# Substitutions in a minibinder against Mesomycoplasma uracil-DNA glycosylase

The target is uracil-DNA glycosylase from Mesomycoplasma.

Target sequence: MEYKNYQIYPEKQDLFRAIELTSLENLKIVIVGQDPYHQKGQADGLAFSSRAKILPPSLKNIFSEIKKSYPNFSKTDGNLQNWAKQGVLLLNTVLSVRESSPNSHEKIGWQTFSLNLINFILSNKKDIVFLILGQKAKTCLKNVDFSAQKVFFIHILRP

Starting binder: MDFEDNPYAIAVLIVIKLIDAYLSRKKIPGKKRKKAYKLFDKQRKIRKKNPNITAEEAKEMLSELQELLKELQ

Structure prediction before any mutation:
């Protein structure tokens, strides 16, 4: 079994943390990433969110931009659970990853799960903002019917 | 106001920073770069006047950013 032979992130108790923290009732925004951080101490079940002591560069840059508009913003850690509690579903299309092996769980069924979840949201909610970040996420969702929603596909080539 | 109480502002600022990072990596021509920073500043001024932007204001800002991104790519 994969869990017996490999270190898998995030920990099992965090695997569905995004949908546990963001209720359908409070849902306002879905941000779709690709797969979890793959190093120890990083992944926490929320896309882009990190428990690591060192703030990931992407979050550091986002926080710097936030501070320009909101001078009282003082967050120094990468835990985005408060965003999730405020109605931001931080969802990866692939929910788990083998340590040090990015995209290692891409083909074990997570993309079908995430696709079904997004279609469920679309069947039950209107006026949700979808941010689809990255080419792999865009490809995963290419056949989803977003016609009744406002969707923003923001895919930017990574360095 | 606590910034983390406004998810629509979060969405806009994430996209702005992703585009800004892209501009830095890809050596985008100065004219297009200046156009991008002009848009970022315009939207920042709106958010400073009304820090609690609405869903409709966010959708408008995201639409402008998406159109900018099409021009950059």
């Amino acid at each position: 079994m994969e869990y017996k032979n490999y270190q898998i992130y995030p920990e099992k108790q965090d695997l569905f943390r995004a949908i546990e923290l963001t209720s359908l009732e409070n849902l306002k925004i879905v941000i779709v990433g690709q797969d979890p951080y793959h190093q120890k101490g990083q992944a926490d079940g929320l896309a882009f969110s990190s428990r690591a002591k060192i703030l990931p560069p992407s979050l550091k840059n986002i926080f710097s931009e936030i501070k320009k508009s909101y001078p009282n913003f003082s967050k120094t850690d990468g835990n985005l659970q408060n965003w999730a509690k405020q109605g931001v579903l931080l969802l990866n299309t692939v929910l788990s990853v083998r340590e040090s092996s990015p995209n290692s769980h891409e083909k074990i069924g997570w993309q079908t799960f995430s696709l079904n979840l997004i279609n469920f949201i679309l069947s039950n909610k209107k006026d949700i903002v979808f941010l689809i970040l990255g080419q792999k996420a865009k490809t995963c969702l290419k056949n989803v019917d977003f016609s009744a929603q406002k969707v923003f596909f923001i895919h930017i080539l990574r360095p | 106001m606590d910034f983390e109480d406004n998810p629509y502002a979060i969405a806009v600022l994430i996209v702005i920073k992703l585009i800004d990072a892209y501009l830095s990596r890809k050596k985008i021509p100065g004219k297009k770069r200046k156009k991008a920073y002009k848009l970022f500043d315009k939207q920042r001024k709106i958010r400073k006047k009304n820090p609690n932007i609405t869903a409709e204001e966010a959708k408008e800002m995201l639409s402008e950013l998406q159109e900018l991104l099409k021009e950059l790519q």

All structures and effects described here are model predictions, untested by experiment.

## Arg25Ser

In the starting binder, Arg25 of helix 1 rests against the target's Leu157 and Arg158. Our calculations indicate that Arg25Ser favors complex formation, and this mutant becomes the running best. Serine makes no lasting target contact, so the benefit may come from removing a positive charge beside the target's arginine.

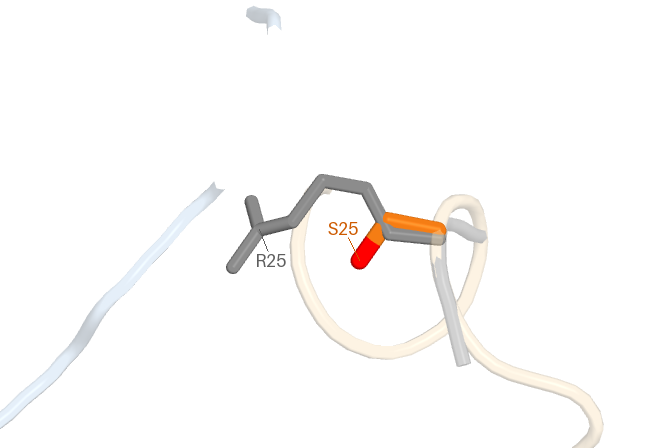
Arg25Ser, with the old binder superimposed on the new pose, the old side chain gray and the new one orange; target residues, blue in the close-ups, are too distant to appear here. Throughout, dashed lines are the polar contacts of just the one model drawn; the discussion ignores those that don't recur across predictions.

## Lys17Tyr and Pro51Ala

Lys17 in helix 1 touches the target's Asn61 and Glu65, while Pro51, in a loop, hydrogen-bonds through its backbone to the target's Tyr70. Lys17Tyr with Pro51Ala yields a binder predicted to grip about as firmly as the running best, and neither is kept. The tyrosine trades the target's Glu65 for Ser58 and Ile62, and the alanine preserves the backbone bond, suggesting an exchange of comparable contacts.

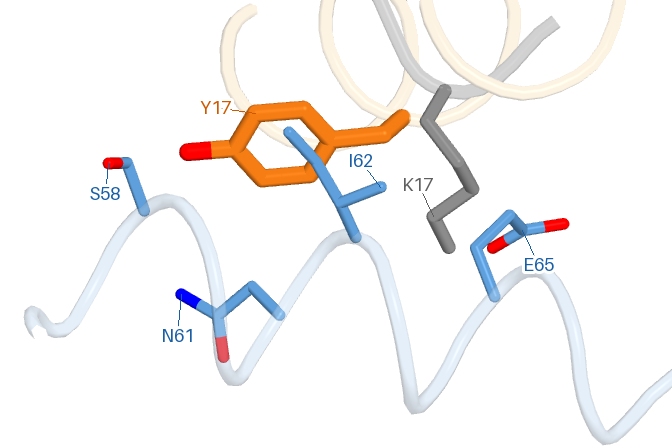
Lys17Tyr with the target's Ser58, Asn61, Ile62 and Glu65.

## Leu39Ile and Arg47Leu

In helix 2, Leu39 has no persistent target contact, whereas Arg47 hydrogen-bonds to the target's Ser69 and leans on Tyr70. With Leu39Ile and Arg47Leu, the binder is expected to bind less avidly, and the pair is dropped. Leu47 only grazes those target residues, and Ile39 stays off the interface. The lost hydrogen bond could matter, but so could placing a β-branched residue in the helix.

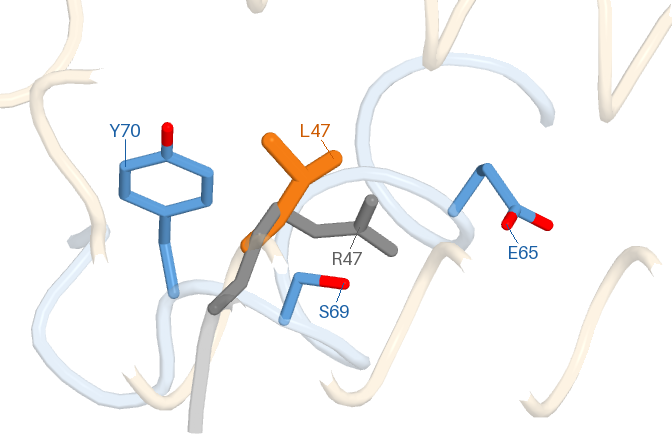
Arg47Leu with the target's Glu65, Ser69 and Tyr70.

## Ile14Leu and Gln66Ser

Ile14 of helix 1 contacts the target's Ile62, Trp83 and Leu131. Gln66 of helix 3 lies against the target's Phe152 and hydrogen-bonds to the Val151 backbone. The Ile14Leu/Gln66Ser mutant is predicted to be far looser than the running best and is rejected. Leucine no longer touches the tryptophan and serine loses the hydrogen bond; either could contribute.

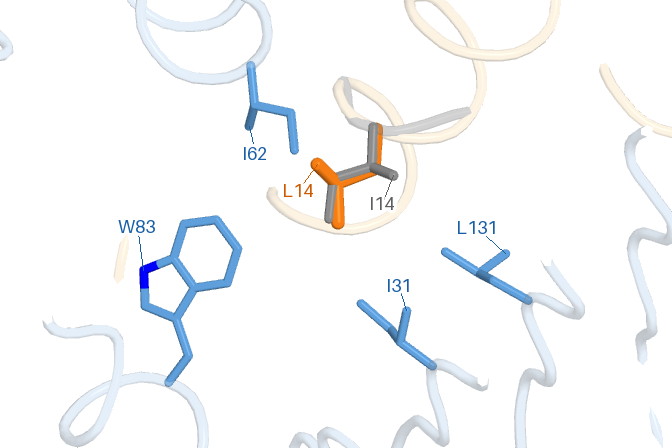
Ile14Leu with the target's Ile31, Ile62, Trp83 and Leu131.

## Lys17Ala and Arg47Leu

The binder's Lys17 still touches the target's Asn61 and Glu65, and its Arg47 meets the target's Ser69 and Tyr70. Our calculations indicate that Lys17Ala with Arg47Leu favors complex formation, giving a new running best.

Ala17 fits against the target's Ile62 and Glu65, Leu47 makes a backbone hydrogen bond to the target's Tyr70, and the binder's Ile16 now reaches the same glutamate. A small residue at 17 may let helix 1 settle more snugly. Arg47Leu fared differently with its earlier partner, but neither substitution is tested alone.

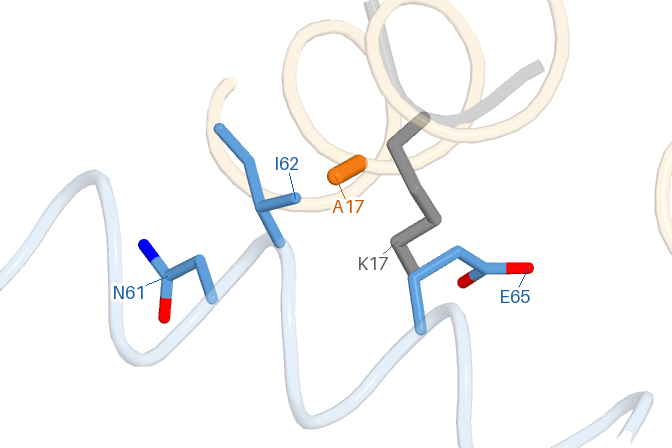
Lys17Ala with the target's Asn61, Ile62 and Glu65.

## Arg44Asn and Leu62Gln

Arg44 in helix 2 forms a salt bridge with the target's Glu65, lies along the like-charged Lys68 and makes a backbone hydrogen bond to Ser69. Leu62 in helix 3 covers the target's Leu131 and Phe152. Arg44Asn with Leu62Gln yields a binder predicted to grip far less firmly, and both are discarded. Asparagine hydrogen-bonds to the target's Ser69 but cannot form the salt bridge, while polar glutamine withdraws from the hydrophobic patch. Both losses are plausibly costly.

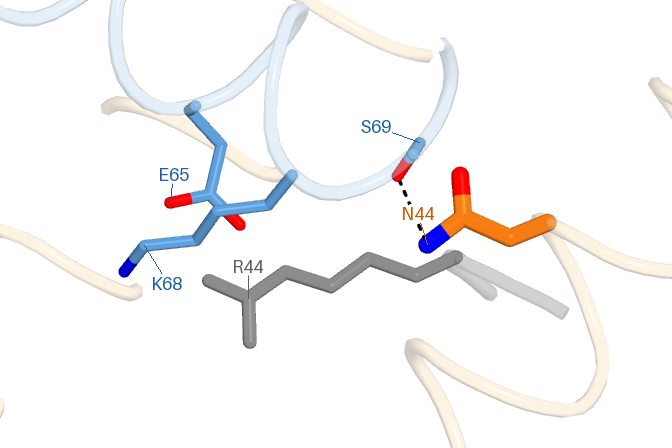
Arg44Asn with the target's Glu65, Lys68 and Ser69.

## Leu13Tyr

Leu13 of helix 1 nestles against the target's Ile66 and Tyr70. With Leu13Tyr, the model suggests less avid binding, so leucine stays. Tyrosine keeps both contacts, adds the target's Glu65 and hydrogen-bonds to its Ser69. These additions do not explain the decline, although the larger ring may fit awkwardly.

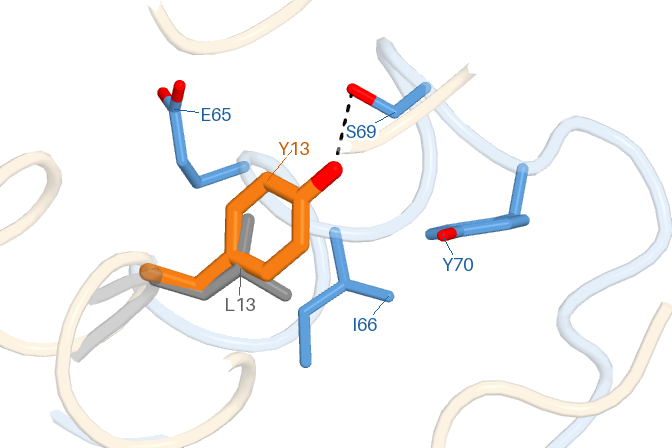
Leu13Tyr with the target's Glu65, Ile66, Ser69 and Tyr70.

## Ile14Val and Gln66Asp

The binder's Ile14 now touches the target's Ile62 and Trp83. Its Gln66 contacts the target's Phe152 and Ile154 and hydrogen-bonds to the Phe153 backbone. The Ile14Val/Gln66Asp mutant is predicted to be on par with the running best and is not adopted. Valine retains both contacts, whereas aspartate only brushes the strand. The glutamine's hydrogen bond thus seems dispensable, hinting that the earlier Ile14Leu/Gln66Ser mutant suffered from losing β-branching at 14.

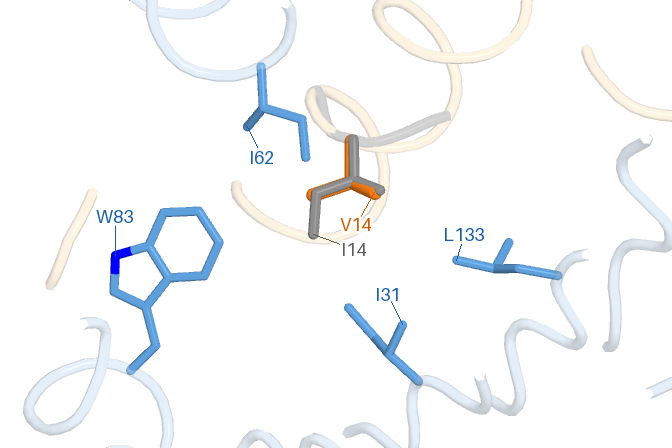
Ile14Val with the target's Ile31, Ile62, Trp83 and Leu133.

## Ala17Ile and Gln73Tyr

The binder's Ala17 sits against the target's Ile62 and Glu65, and its C-terminal Gln73 hydrogen-bonds to the target backbone at His155 and Leu157. Our calculations indicate that Ala17Ile with Gln73Tyr strongly disfavors complex formation, and the pair is dropped. Tyrosine touches the histidine but loses the bonds. Isoleucine keeps alanine's partners, yet the binder's Ile14 and Ile16 each give up a contact, perhaps because branching at 17 displaces the helix.

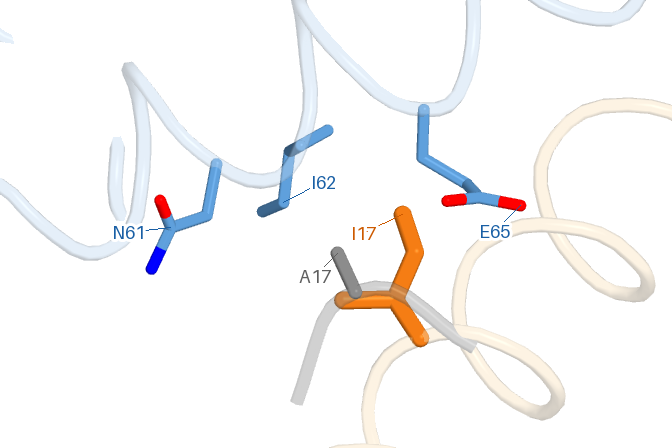
Ala17Ile with the target's Asn61, Ile62 and Glu65.

## Arg44Ser

The binder's Arg44 spans the target's Glu65, Lys68 and Ser69. Arg44Ser alone yields a binder predicted to grip less firmly than the running best, so arginine is retained. The short replacement reaches only the target's Ser69. The salt bridge and the long side chain's packing apparently outweigh any repulsion from the target's lysine.

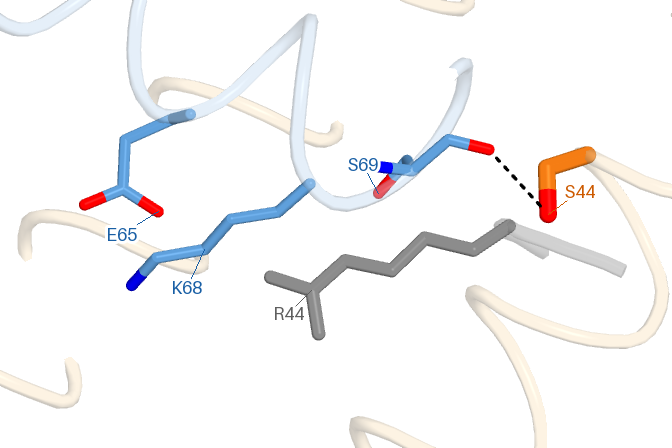
Arg44Ser with the target's Glu65, Lys68 and Ser69.

## Leu18Val

Leu18 in helix 1 meets the target's Leu133. With Leu18Val, the binder is expected to bind much as before, and the running best stands. Valine touches the target's Ile154 instead, so one hydrophobic contact seems to replace another.

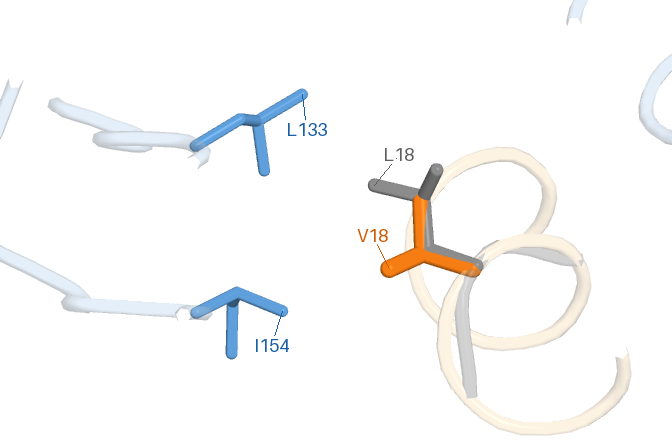
Leu18Val with the target's Leu133 and Ile154.

## Arg44Lys and Gln73Tyr

The binder's Arg44 pairs with the target's Glu65, and its Gln73 bonds to the target's backbone at His155 and Leu157. The Arg44Lys/Gln73Tyr mutant is predicted to be looser than the running best and is set aside. Lysine preserves the salt bridge but loses the backbone bond to the target's Ser69 and the contact with Lys68. Tyrosine again forfeits the terminal hydrogen bonds, so either substitution could be responsible.

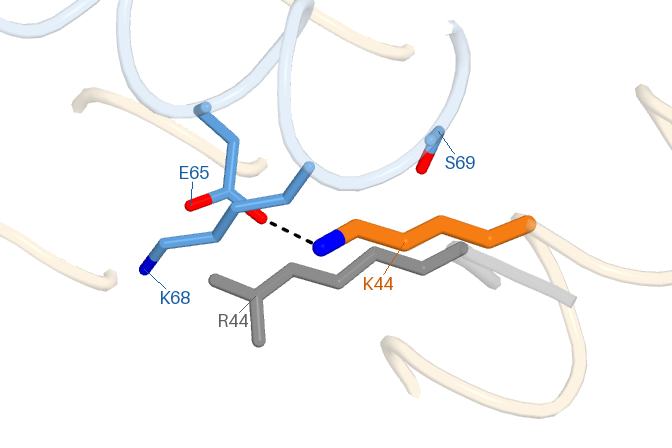
Arg44Lys with the target's Glu65, Lys68 and Ser69.

## Ile16Asn

Ile16 of helix 1 lies against the target's Glu65. Our calculations indicate that Ile16Asn disfavors complex formation, so isoleucine remains. Asparagine still touches the glutamate, but the binder's Pro7 loses the target's Gln86 and Val88, and its Arg44 loses the backbone bond. Being polar and a poor helix former, asparagine may unsettle helix 1.

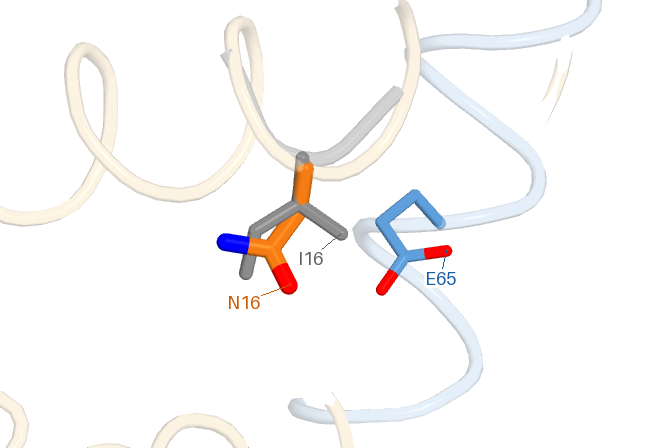
Ile16Asn with the target's Glu65.

## Glu4Tyr

Glu4, in the binder's N-terminal loop, touches and hydrogen-bonds to the target's Trp83. Glu4Tyr yields a binder predicted to grip about as firmly as the running best, and it is not kept. The ring moves to the target's Phe73, where aromatic contact may compensate for the lost bond.

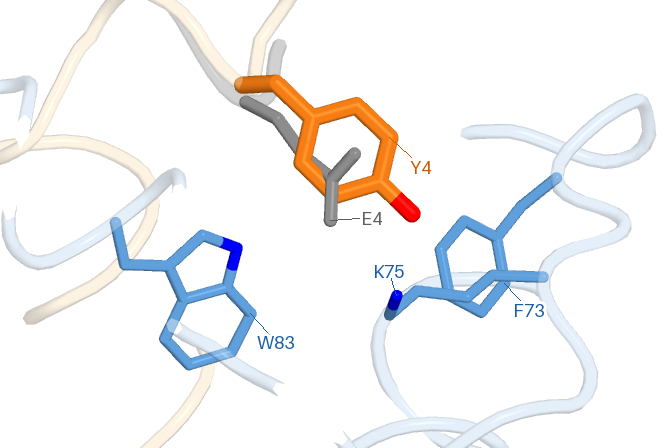
Glu4Tyr with the target's Phe73, Lys75 and Trp83.

## Ala9Arg

Ala9 in helix 1 only skims the target's Tyr70. With Ala9Arg, computed binding is about as avid as before, and alanine stays. Arginine lies against the ring, but the binder's Ile14 loses the target's Trp83, among other contacts, possibly offsetting the gain.

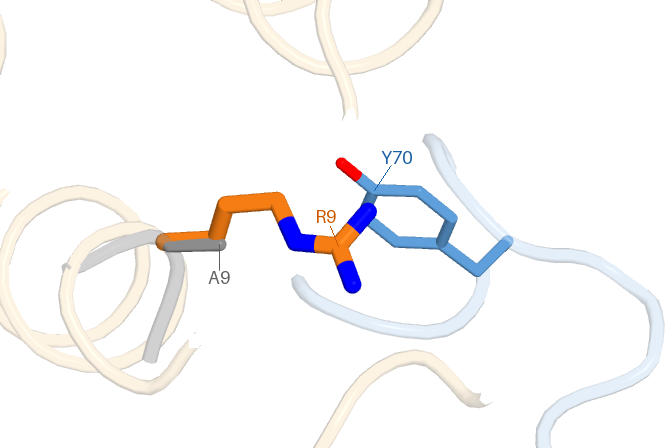
Ala9Arg with the target's Tyr70.

## Tyr22Phe and Ala55Lys

Tyr22 of helix 1 makes only glancing contact with the target's Ile156 and Leu157, and Ala55 of helix 3 has no steady partner. The Tyr22Phe/Ala55Lys mutant is predicted to be tighter and becomes the running best.

Without the hydroxyl, the ring settles against the target's Ile156. Lysine reaches the target's Val129 and Asp127, forming both a salt bridge and a hydrogen bond with the aspartate, the latter to its backbone. The binder's Lys59 also pairs with that aspartate, although its Glu56 brings a like charge nearby. Both substitutions suit their surroundings, and their contributions cannot be separated.

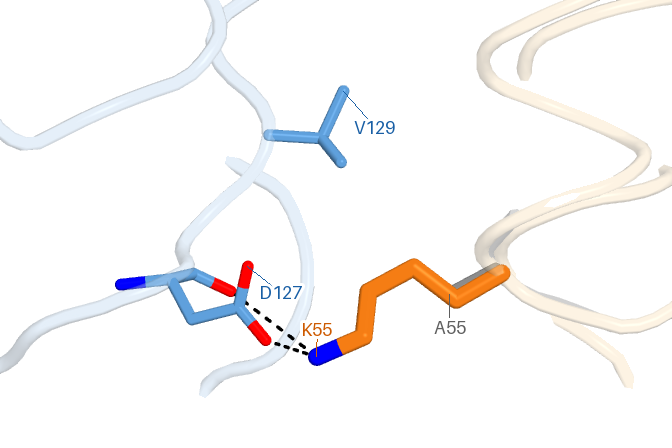
Ala55Lys with the target's Asp127 and Val129.

## Glu4Leu and Arg44Lys

The binder's Glu4 hydrogen-bonds to the target's Trp83, and its Arg44 engages the target's Glu65, Lys68 and Ser69. Our calculations indicate that Glu4Leu with Arg44Lys strongly disfavors complex formation, and both are rejected. Leucine shifts to the target's Phe73 and makes a backbone hydrogen bond to Gln86. Lysine again keeps the salt bridge without arginine's backbone bond. Since Glu4Tyr left the tryptophan at no evident cost, suspicion falls on the lysine, though the contacts do not explain so large a decline.

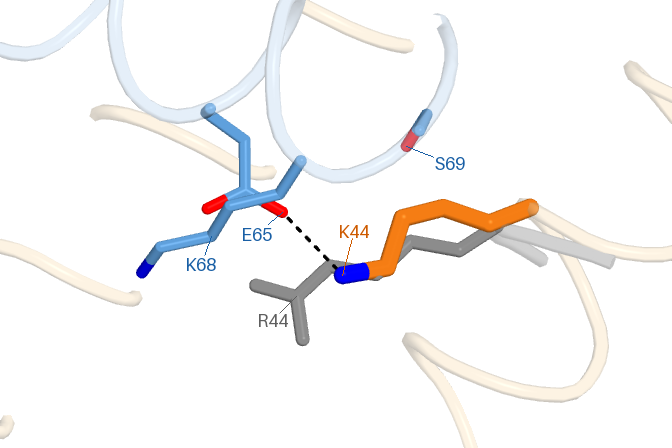
Arg44Lys with the target's Glu65, Lys68 and Ser69.

## What the target asks of a binder

The best design carries Lys17Ala, Tyr22Phe, Arg25Ser, Arg47Leu and Ala55Lys. It is predicted to bind far better than the starting binder, with a confidently modelled interface.

Final binder: MDFEDNPYAIAVLIVIALIDAFLSSKKIPGKKRKKAYKLFDKQRKILKKNPNITKEEAKEMLSELQELLKELQ

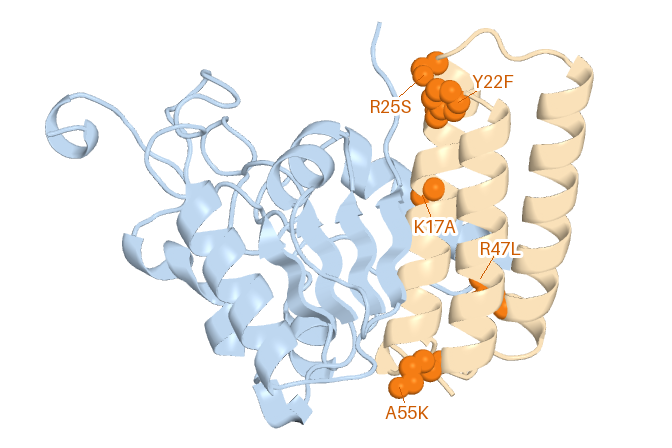
The final complex, with the target pale blue, the binder pale orange and side chains that differ from the start shown as orange spheres.

The predictions favor a hydrophobic face on helix 1: leucine at 13 against the target's Ile66 and Tyr70, isoleucine or valine at 14 against its Ile62 and Trp83, isoleucine at 16, and leucine or valine at 18. Alanine at 17, phenylalanine at 22 and leucine at 62, which covers the target's Phe152, are also favored, though only on evidence from double mutants.

Around this core, the predictions favor arginine at 44 opposite the target's Glu65 and, again from paired substitutions, lysine at 55 opposite its Asp127 and glutamine at 73 along its backbone. Binder positions 4 and 9 appear more tolerant.

They argue against arginine at 25 beside the target's Arg158, tyrosine at 13, asparagine at 16 and any tested replacement of the binder's Arg44. Leucine at 14, isoleucine at 17, glutamine at 62 and tyrosine at 73 are also suspect, although none is tested alone.